# Designing a minibinder against heat shock protein HspQ

The target is heat shock protein HspQ: MIASKFGIGQQVRHSLHGYLGVVIDIDPEYSLAPPEPDEVANNKTLRSSPWYHVVIEDDDGQPVHTYLAEAQLTYEDVDAHPEQPSLDELAASIRHQLQAPHLRN

The starting minibinder: SVEELREELREMIRAYVEDPGVTLEEIMEGIREIEKMIKEAKEEVRASNLSEEEKERRLNELKQMKAKMINMLFLLYLKVEERNQ

Predicted complex (target, then binder):
Amino acid sequence: MIASKFGIGQQVRHSLHGYLGVVIDIDPEYSLAPPEPDEVANNKTLRSSPWYHVVIEDDDGQPVHTYLAEAQLTYEDVDAHPEQPSLDELAASIRHQLQAPHLRN
Amino acid sequence: SVEELREELREMIRAYVEDPGVTLEEIMEGIREIEKMIKEAKEEVRASNLSEEEKERRLNELKQMKAKMINMLFLLYLKVEERNQ
Repeated sequence: MIASKFGIGQQVRHSLHGYLGVVIDIDPEYSLAPPEPDEVANNKTLRSSPWYHVVIEDDDGQPVHTYLAEAQLTYEDVDAHPEQPSLDELAASIRHQLQAPHLRN
Repeated sequence: SVEELREELREMIRAYVEDPGVTLEEIMEGIREIEKMIKEAKEEVRASNLSEEEKERRLNELKQMKAKMINMLFLLYLKVEERNQ
């Protein structure tokens, strides 16, 4: 079981920039090989904490996949974002898919 | 080219990472510079004579590169912030 602060389908904010994202997958520790950036490679504590696959929107409103440490995320308390409806729809879609029995681990 | 930009950004990030006196403000300046460099590269691709398929491919590479390179500096920000406590 992953001891993680955020769940798949949850909307979150980047702790520094504040932009909205949707969690689409969670790793219990940093899982990319080789570790990049070098700062991750040199930080055992950071590597062994949860890492999140997060979809955000770029400057053009297009989806971008990011890979973010738990410390880079904060809770999003608001369910609806009129300015970013595609992320609201993505989050809702993921939550709906999680109710299907074959999507559960 | 996209590969030349990638190497330039890696060298720039390495300079920040290897600077024992780097400040939070300098890291944020580096993030803004990466955003500017990627924006300019996107404009060059859009204005080029490349096919629409090749433009789309290169723009996607730049989009992913921006997200990855900026996150490297955000991670450095976290380390420096912790060190300054």

All structures and binding outcomes described here are computed predictions, and none has been measured.

## 1. R46H + K63F

The binder's Arg46, on helix 2, forms a salt bridge with target Asp60, while Lys63, on helix 3, rests against target Asp58 and Val64. This mutant underperforms the starting design in silico. It has no reliably predicted binding mode, perhaps because both mutations remove positive charge near acidic residues.

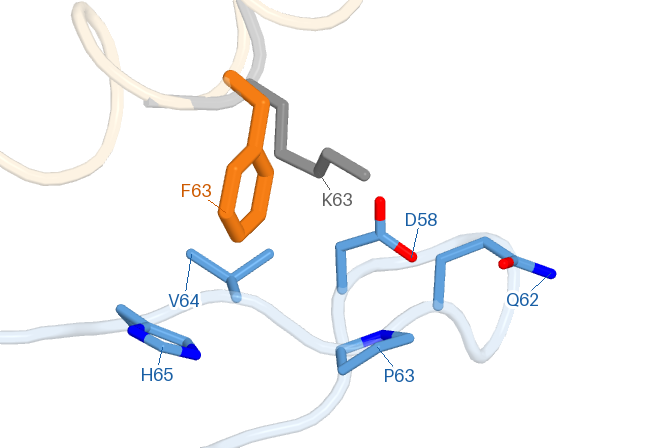
K63F, overlaid on the starting pose near target Asp58, Gln62 and Val64, with the old side chain gray, the new one orange and target residues blue. Throughout, dashed lines are the polar contacts of just the one model drawn; the discussion ignores those that don't recur across predictions.

## 2. L75F

Leu75, on binder helix 3, nestles against target Val40, Trp51 and Gln72. With phenylalanine here, the design underperforms the start in silico and cannot be placed on the target with confidence. The rigid ring may be too bulky for this site.

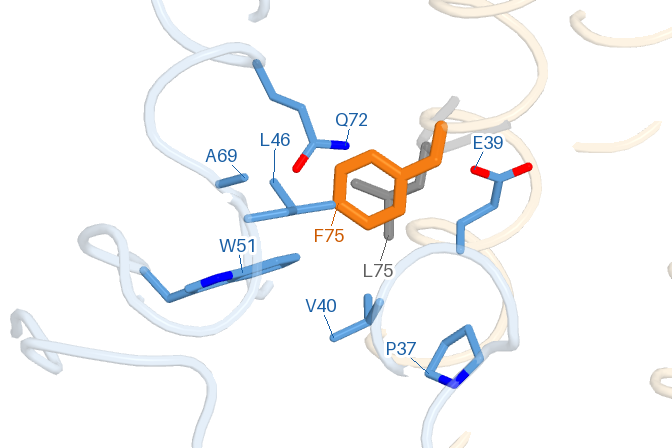
L75F among target Val40, Trp51 and Gln72.

## 3. E35D + K66Y

Glu35, on binder helix 2, grazes target His17, and Lys66, on helix 3, pairs with target Asp59. In silico, the mutant underperforms the start, which remains the current lead. No dependable complex emerges. Losing the lysine's charge is a plausible cause, though the mutations are not separated.

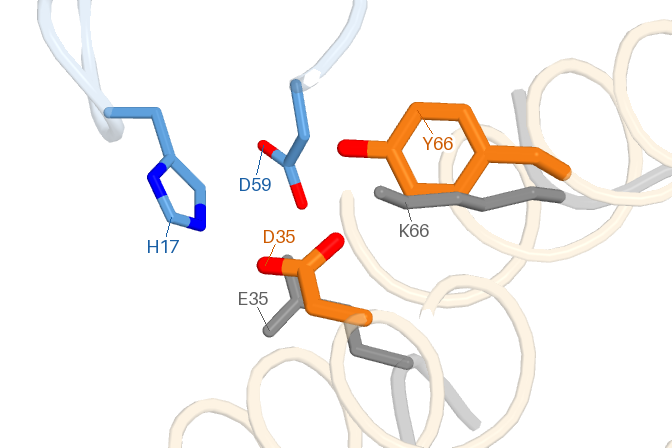
E35D + K66Y with target His17 and Asp59.

## 4. K63R

The binder's Lys63 lies against target Asp58 and Val64. Arginine here outperforms the start by a wide margin in silico, and this mutant becomes the current lead. Arg63 keeps those contacts, reaches target Gln62 and forms a salt bridge with target Asp60, while binder Lys66 gains one with target Asp58. Arginine's longer reach and broad charged group probably suit this acidic loop.

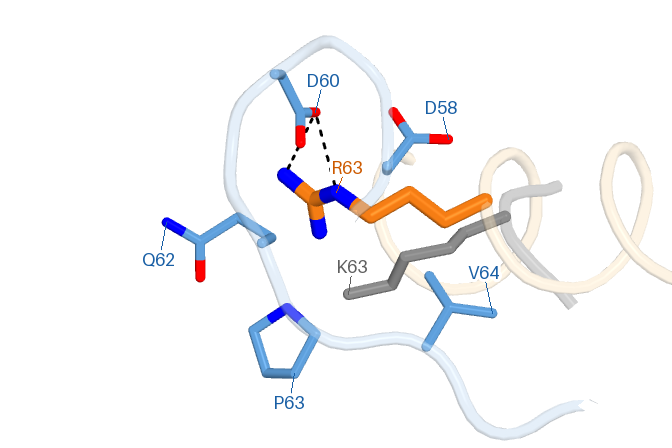
K63R beside target Asp58, Asp60, Gln62 and Val64.

## 5. R63M + K66L

Binder Arg63 pairs with target Asp60, and binder Lys66 with target Asp58 and Asp59. The mutant severely underperforms the current lead in silico, and its placement is uncertain. Neither new side chain can form a salt bridge, which likely leaves the loop's charges poorly compensated.

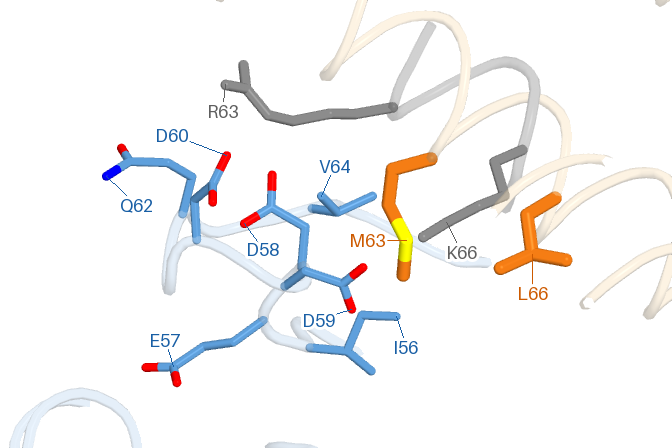
R63M + K66L near target Asp58, Asp59, Asp60 and Val64.

## 6. R10W + K68D

Neither Arg10, on binder helix 1, nor Lys68, on helix 3, touches the target consistently. The mutant roughly matches the current lead in silico and is not kept. Trp10 leans on target Glu36 and Pro37, binder Ile13 meets that proline too, and binder Gln64 hydrogen-bonds to the backbone of target His65. These additions may be worth little, or be offset by the charge changes.

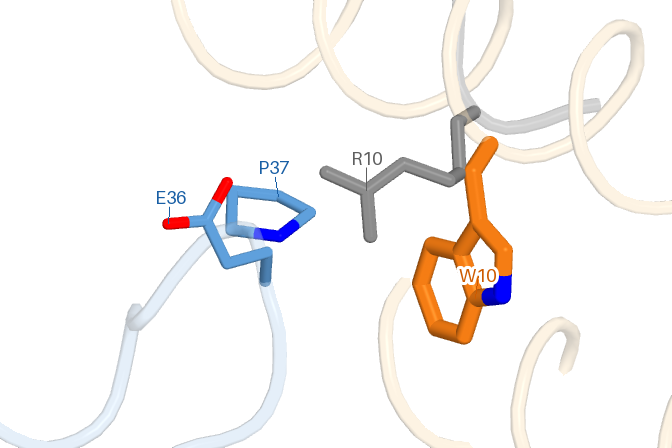
R10W next to target Glu36 and Pro37.

## 7. M72R + K79I

On binder helix 3, Met72 touches target Pro37, while Lys79 has no stable partner in the current lead. Together the mutations outperform that lead in silico, and both are carried forward. Arg72 forms a salt bridge with target Glu39, and Ile79 contacts target Glu39 and Leu46, although binder Leu75 loses target Val40. The charge pair, the added packing or both could be responsible.

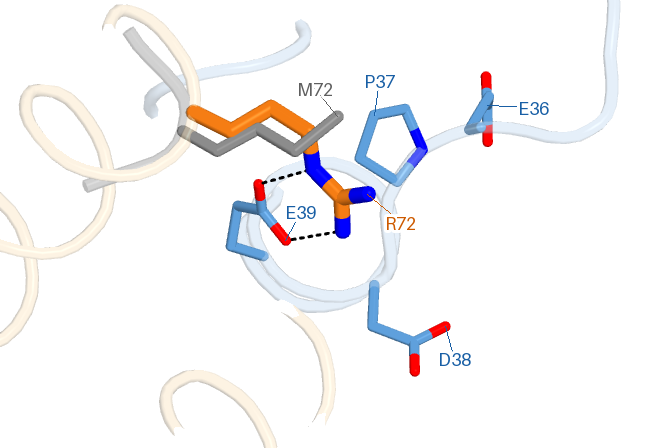
M72R near target Pro37, Asp38 and Glu39.

## 8. K42Y

From binder helix 2, Lys42 makes salt bridges with target Asp58, Asp59 and Asp60. The tyrosine mutant underperforms in silico. Tyr42 only brushes the loop, and target Asp58 now pairs with binder Arg63 instead of Lys66. A neutral ring probably cannot replace a positive charge shared among clustered carboxylates.

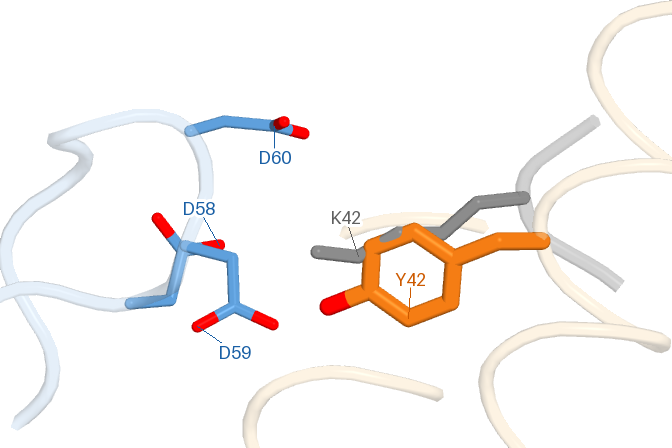
K42Y facing target Asp58, Asp59 and Asp60.

## 9. A67P + I79V

On binder helix 3, Ala67 lightly touches target Val64, His65 and Thr66, and Ile79 sits against target Glu39 and Leu46. In silico, this pair underperforms the current lead. Pro67 presses on target Val64 and Thr66, Val79 makes only faint contact, and binder Arg63 loses its salt bridge to target Asp60. Proline may distort the helix, though valine's shorter reach could also matter.

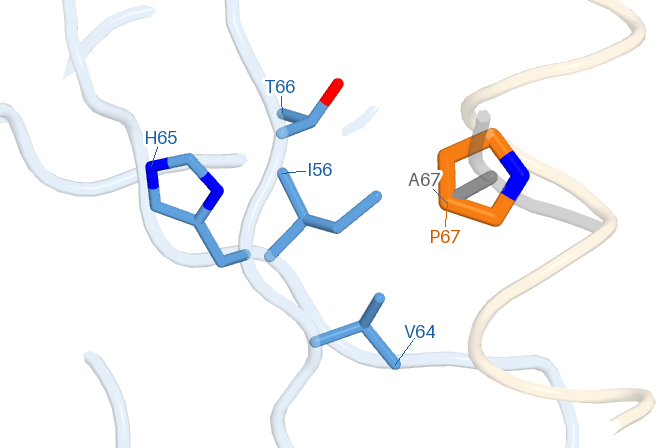
A67P beside target Val64, His65 and Thr66.

## 10. R46G

The binder's Arg46 pairs with target Asp60. Removing its side chain leaves performance about unchanged in silico, and the current lead keeps arginine. Gly46 has no lasting target contact, so this salt bridge appears dispensable, perhaps because binder Lys42 and Arg63 engage the same aspartate.

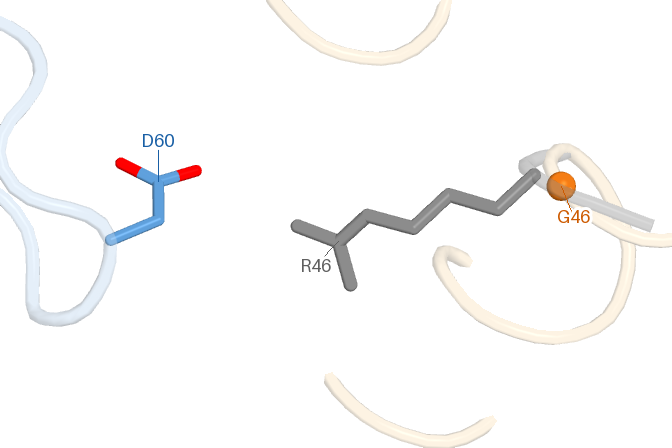
R46G with target Asp60.

## 11. K66H

Binder Lys66 bridges to target Asp58 and Asp59. Histidine in its place underperforms heavily in silico. His66 makes no steady contact, and binder Lys42 loses its pairing with target Asp59. New salt bridges, from binder Arg63 to target Asp58 and binder Lys68 to target Glu36, do not compensate. Histidine is likely too short and too seldom charged for this position.

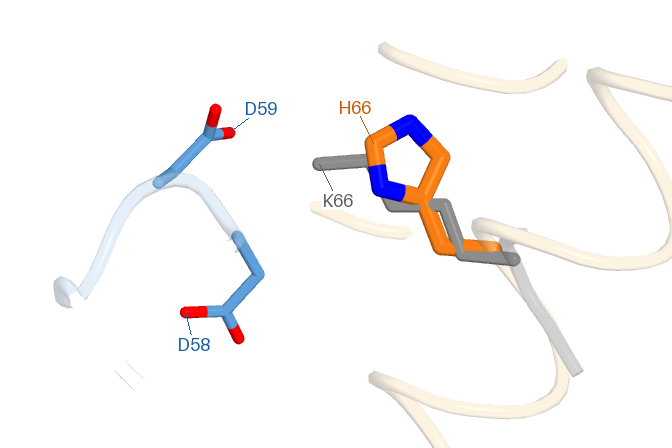
K66H near target Asp58 and Asp59.

## 12. V17R

Val17, on binder helix 1, just reaches target Glu39. The mutant comes out about level with the current lead in silico and is set aside. Arg17 forms salt bridges with target Asp38 and Glu39, while binder Ile79 loses target Leu46. Such charge pairs may barely repay the cost of shedding water and ordering a flexible side chain.

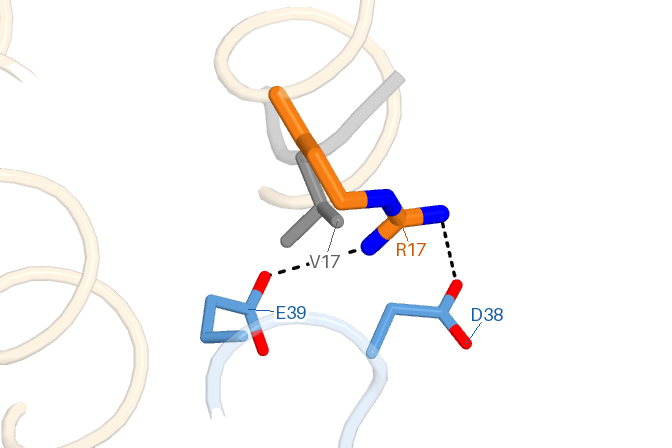
V17R beside target Asp38 and Glu39.

## 13. R63L + Q64H

Binder Arg63 lies across target Asp58, Asp60, Gln62 and Val64, and its helix neighbour Gln64 skims target Pro63, Val64 and His65. In silico, the mutant greatly underperforms the current lead. Both new residues touch target Val64, and Leu63 retains target Asp58, but the salt bridge to Asp60 disappears, as does that from binder Lys66 to Asp58. Losing arginine is the likelier cause, although Q64H may contribute.

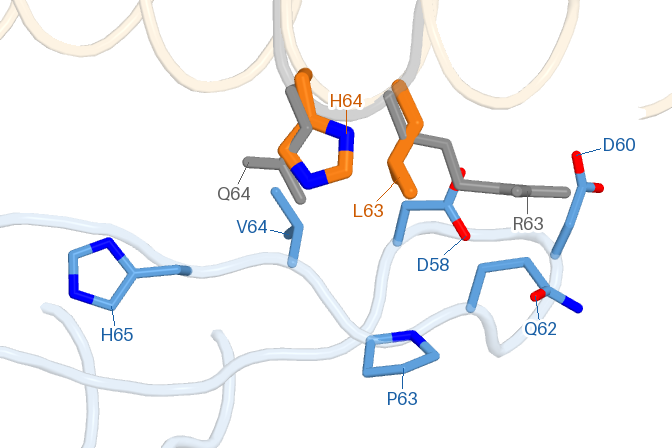
R63L + Q64H near target Asp58, Asp60, Val64 and His65.

## 14. L78I

Leu78, late in binder helix 3, contacts target Ala71. Isoleucine performs much the same in silico and is not adopted. Ile78 touches target Ala71 and Gln72, suggesting that either aliphatic shape fits.

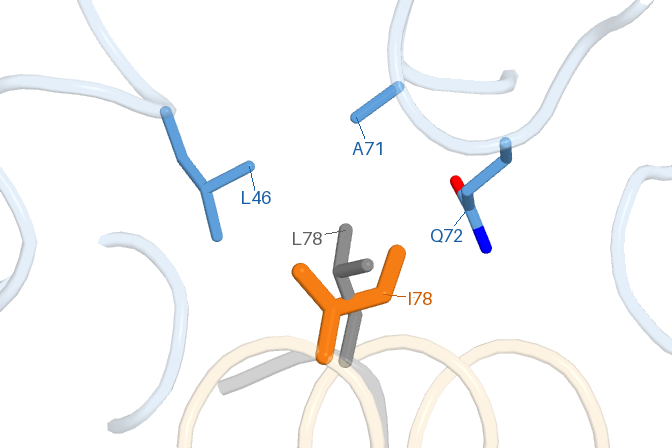
L78I with target Leu46, Ala71 and Gln72.

## 15. R10M + F74D

The binder's Arg10 has no regular target partner, whereas Phe74, on helix 3, covers target His14, Leu16 and His17. This mutant outperforms the current lead in silico and replaces it. Met10 makes no steady contact, but Asp74 hydrogen-bonds to target His17. Binder Met28, Ile31 and Arg72 also settle against target Leu16, His17 and Pro37, respectively. A smaller, polar residue at 74 may let helix 2 approach, though neither mutation is tested alone.

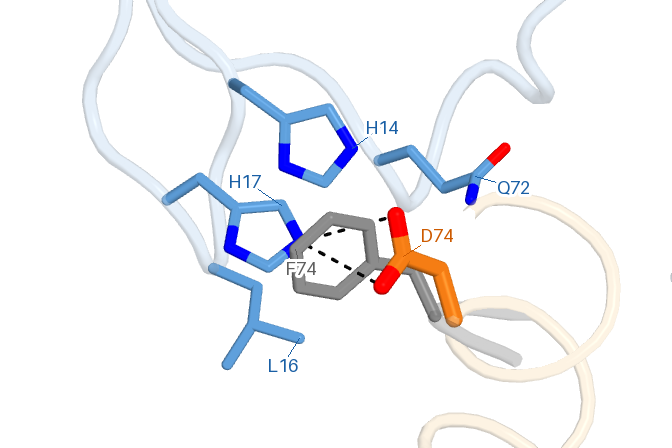
F74D among target His14, Leu16 and His17.

## 16. K42N + L78H

Binder Lys42 pairs with target Asp58, Asp59 and Asp60, while binder Leu78 rests on target Ala71 and Gln72. The combination underperforms the current lead in silico. Asn42 lets go of the loop, and His78 shifts to target Leu46. Binder Arg63 trades target Asp60 for Asp58, which binder Lys66 loses. As with K42Y, the missing charge is a likely cause, but the polar histidine may share the blame.

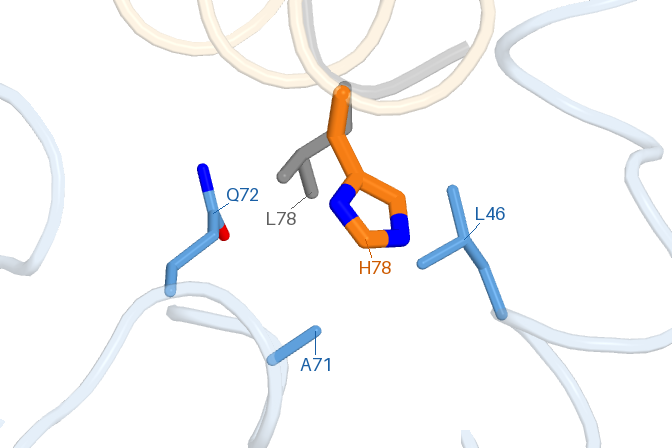
L78H near target Leu46, Ala71 and Gln72.

## 17. R63F + L78I

Binder Arg63 spans the acidic loop and pairs with target Asp60, and binder Leu78 touches target Ala71 and Gln72. By a large margin, the mutant underperforms in silico. Ile78 keeps leucine's contacts. Phe63 lies against target Asp58, Gln62 and Val64 without a salt bridge, and binder Lys42 loses its pairing with Asp58. Since L78I alone makes little difference in an earlier lead, R63F probably explains the drop.

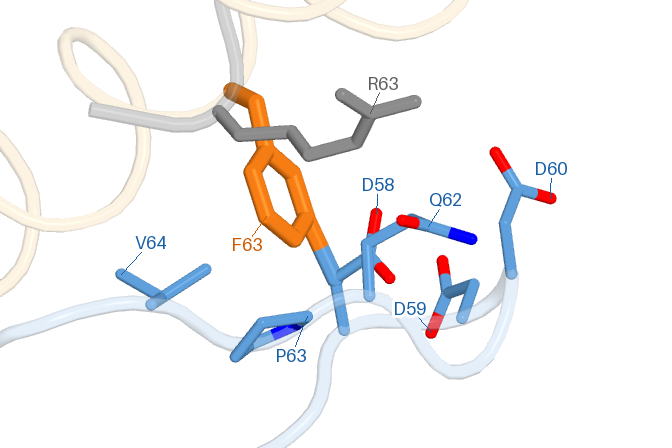
R63F beside target Asp58, Asp60, Gln62 and Val64.

## What HspQ wants from a binder

The best design is mutant 15, which carries R10M + K63R + M72R + F74D + K79I. It far outperforms the start in silico, and its interface is predicted with confidence.

Its sequence: SVEELREELMEMIRAYVEDPGVTLEEIMEGIREIEKMIKEAKEEVRASNLSEEEKERRLNELRQMKAKMINRLDLLYLIVEERNQ

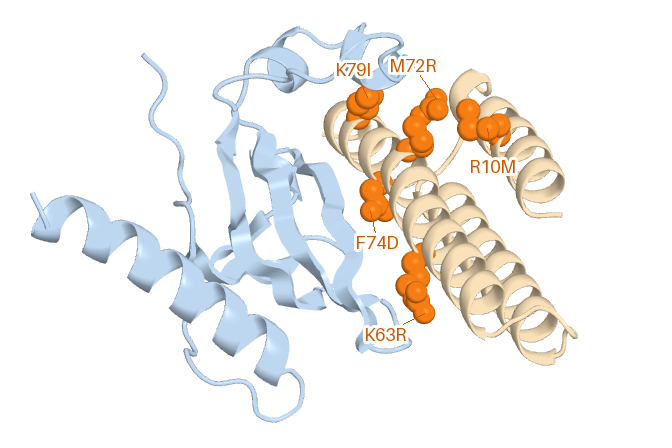
The final complex, with the target pale blue, the binder pale orange and side chains that differ from the start as orange spheres.

Above all, the predictions favor long, positively charged side chains facing the target's Asp58, Asp59 and Asp60: arginine at binder position 63 and lysine at 42 and 66. Binder Arg46 reaches the same loop but appears optional.

Further along binder helix 3, they favor leucine at 75 against target Trp51, and accept leucine or isoleucine at 78. Arginine at 72 and isoleucine at 79, both beside target Glu39, are favored as a pair. Aspartate at 74, hydrogen-bonded to target His17, is favored together with R10M. In the modelled complex, binder Asn71 hydrogen-bonds to target Gln72 and the backbone of target Tyr67, and binder Tyr77 contacts target Leu16, but neither position is varied.

The predictions argue against uncharged replacements at binder positions 42, 63 and 66, a bulky ring at 75, and probably proline within helix 3. Extra contacts from helix 1 bring no clear gain in predicted binding, so a larger interface is not by itself a better one.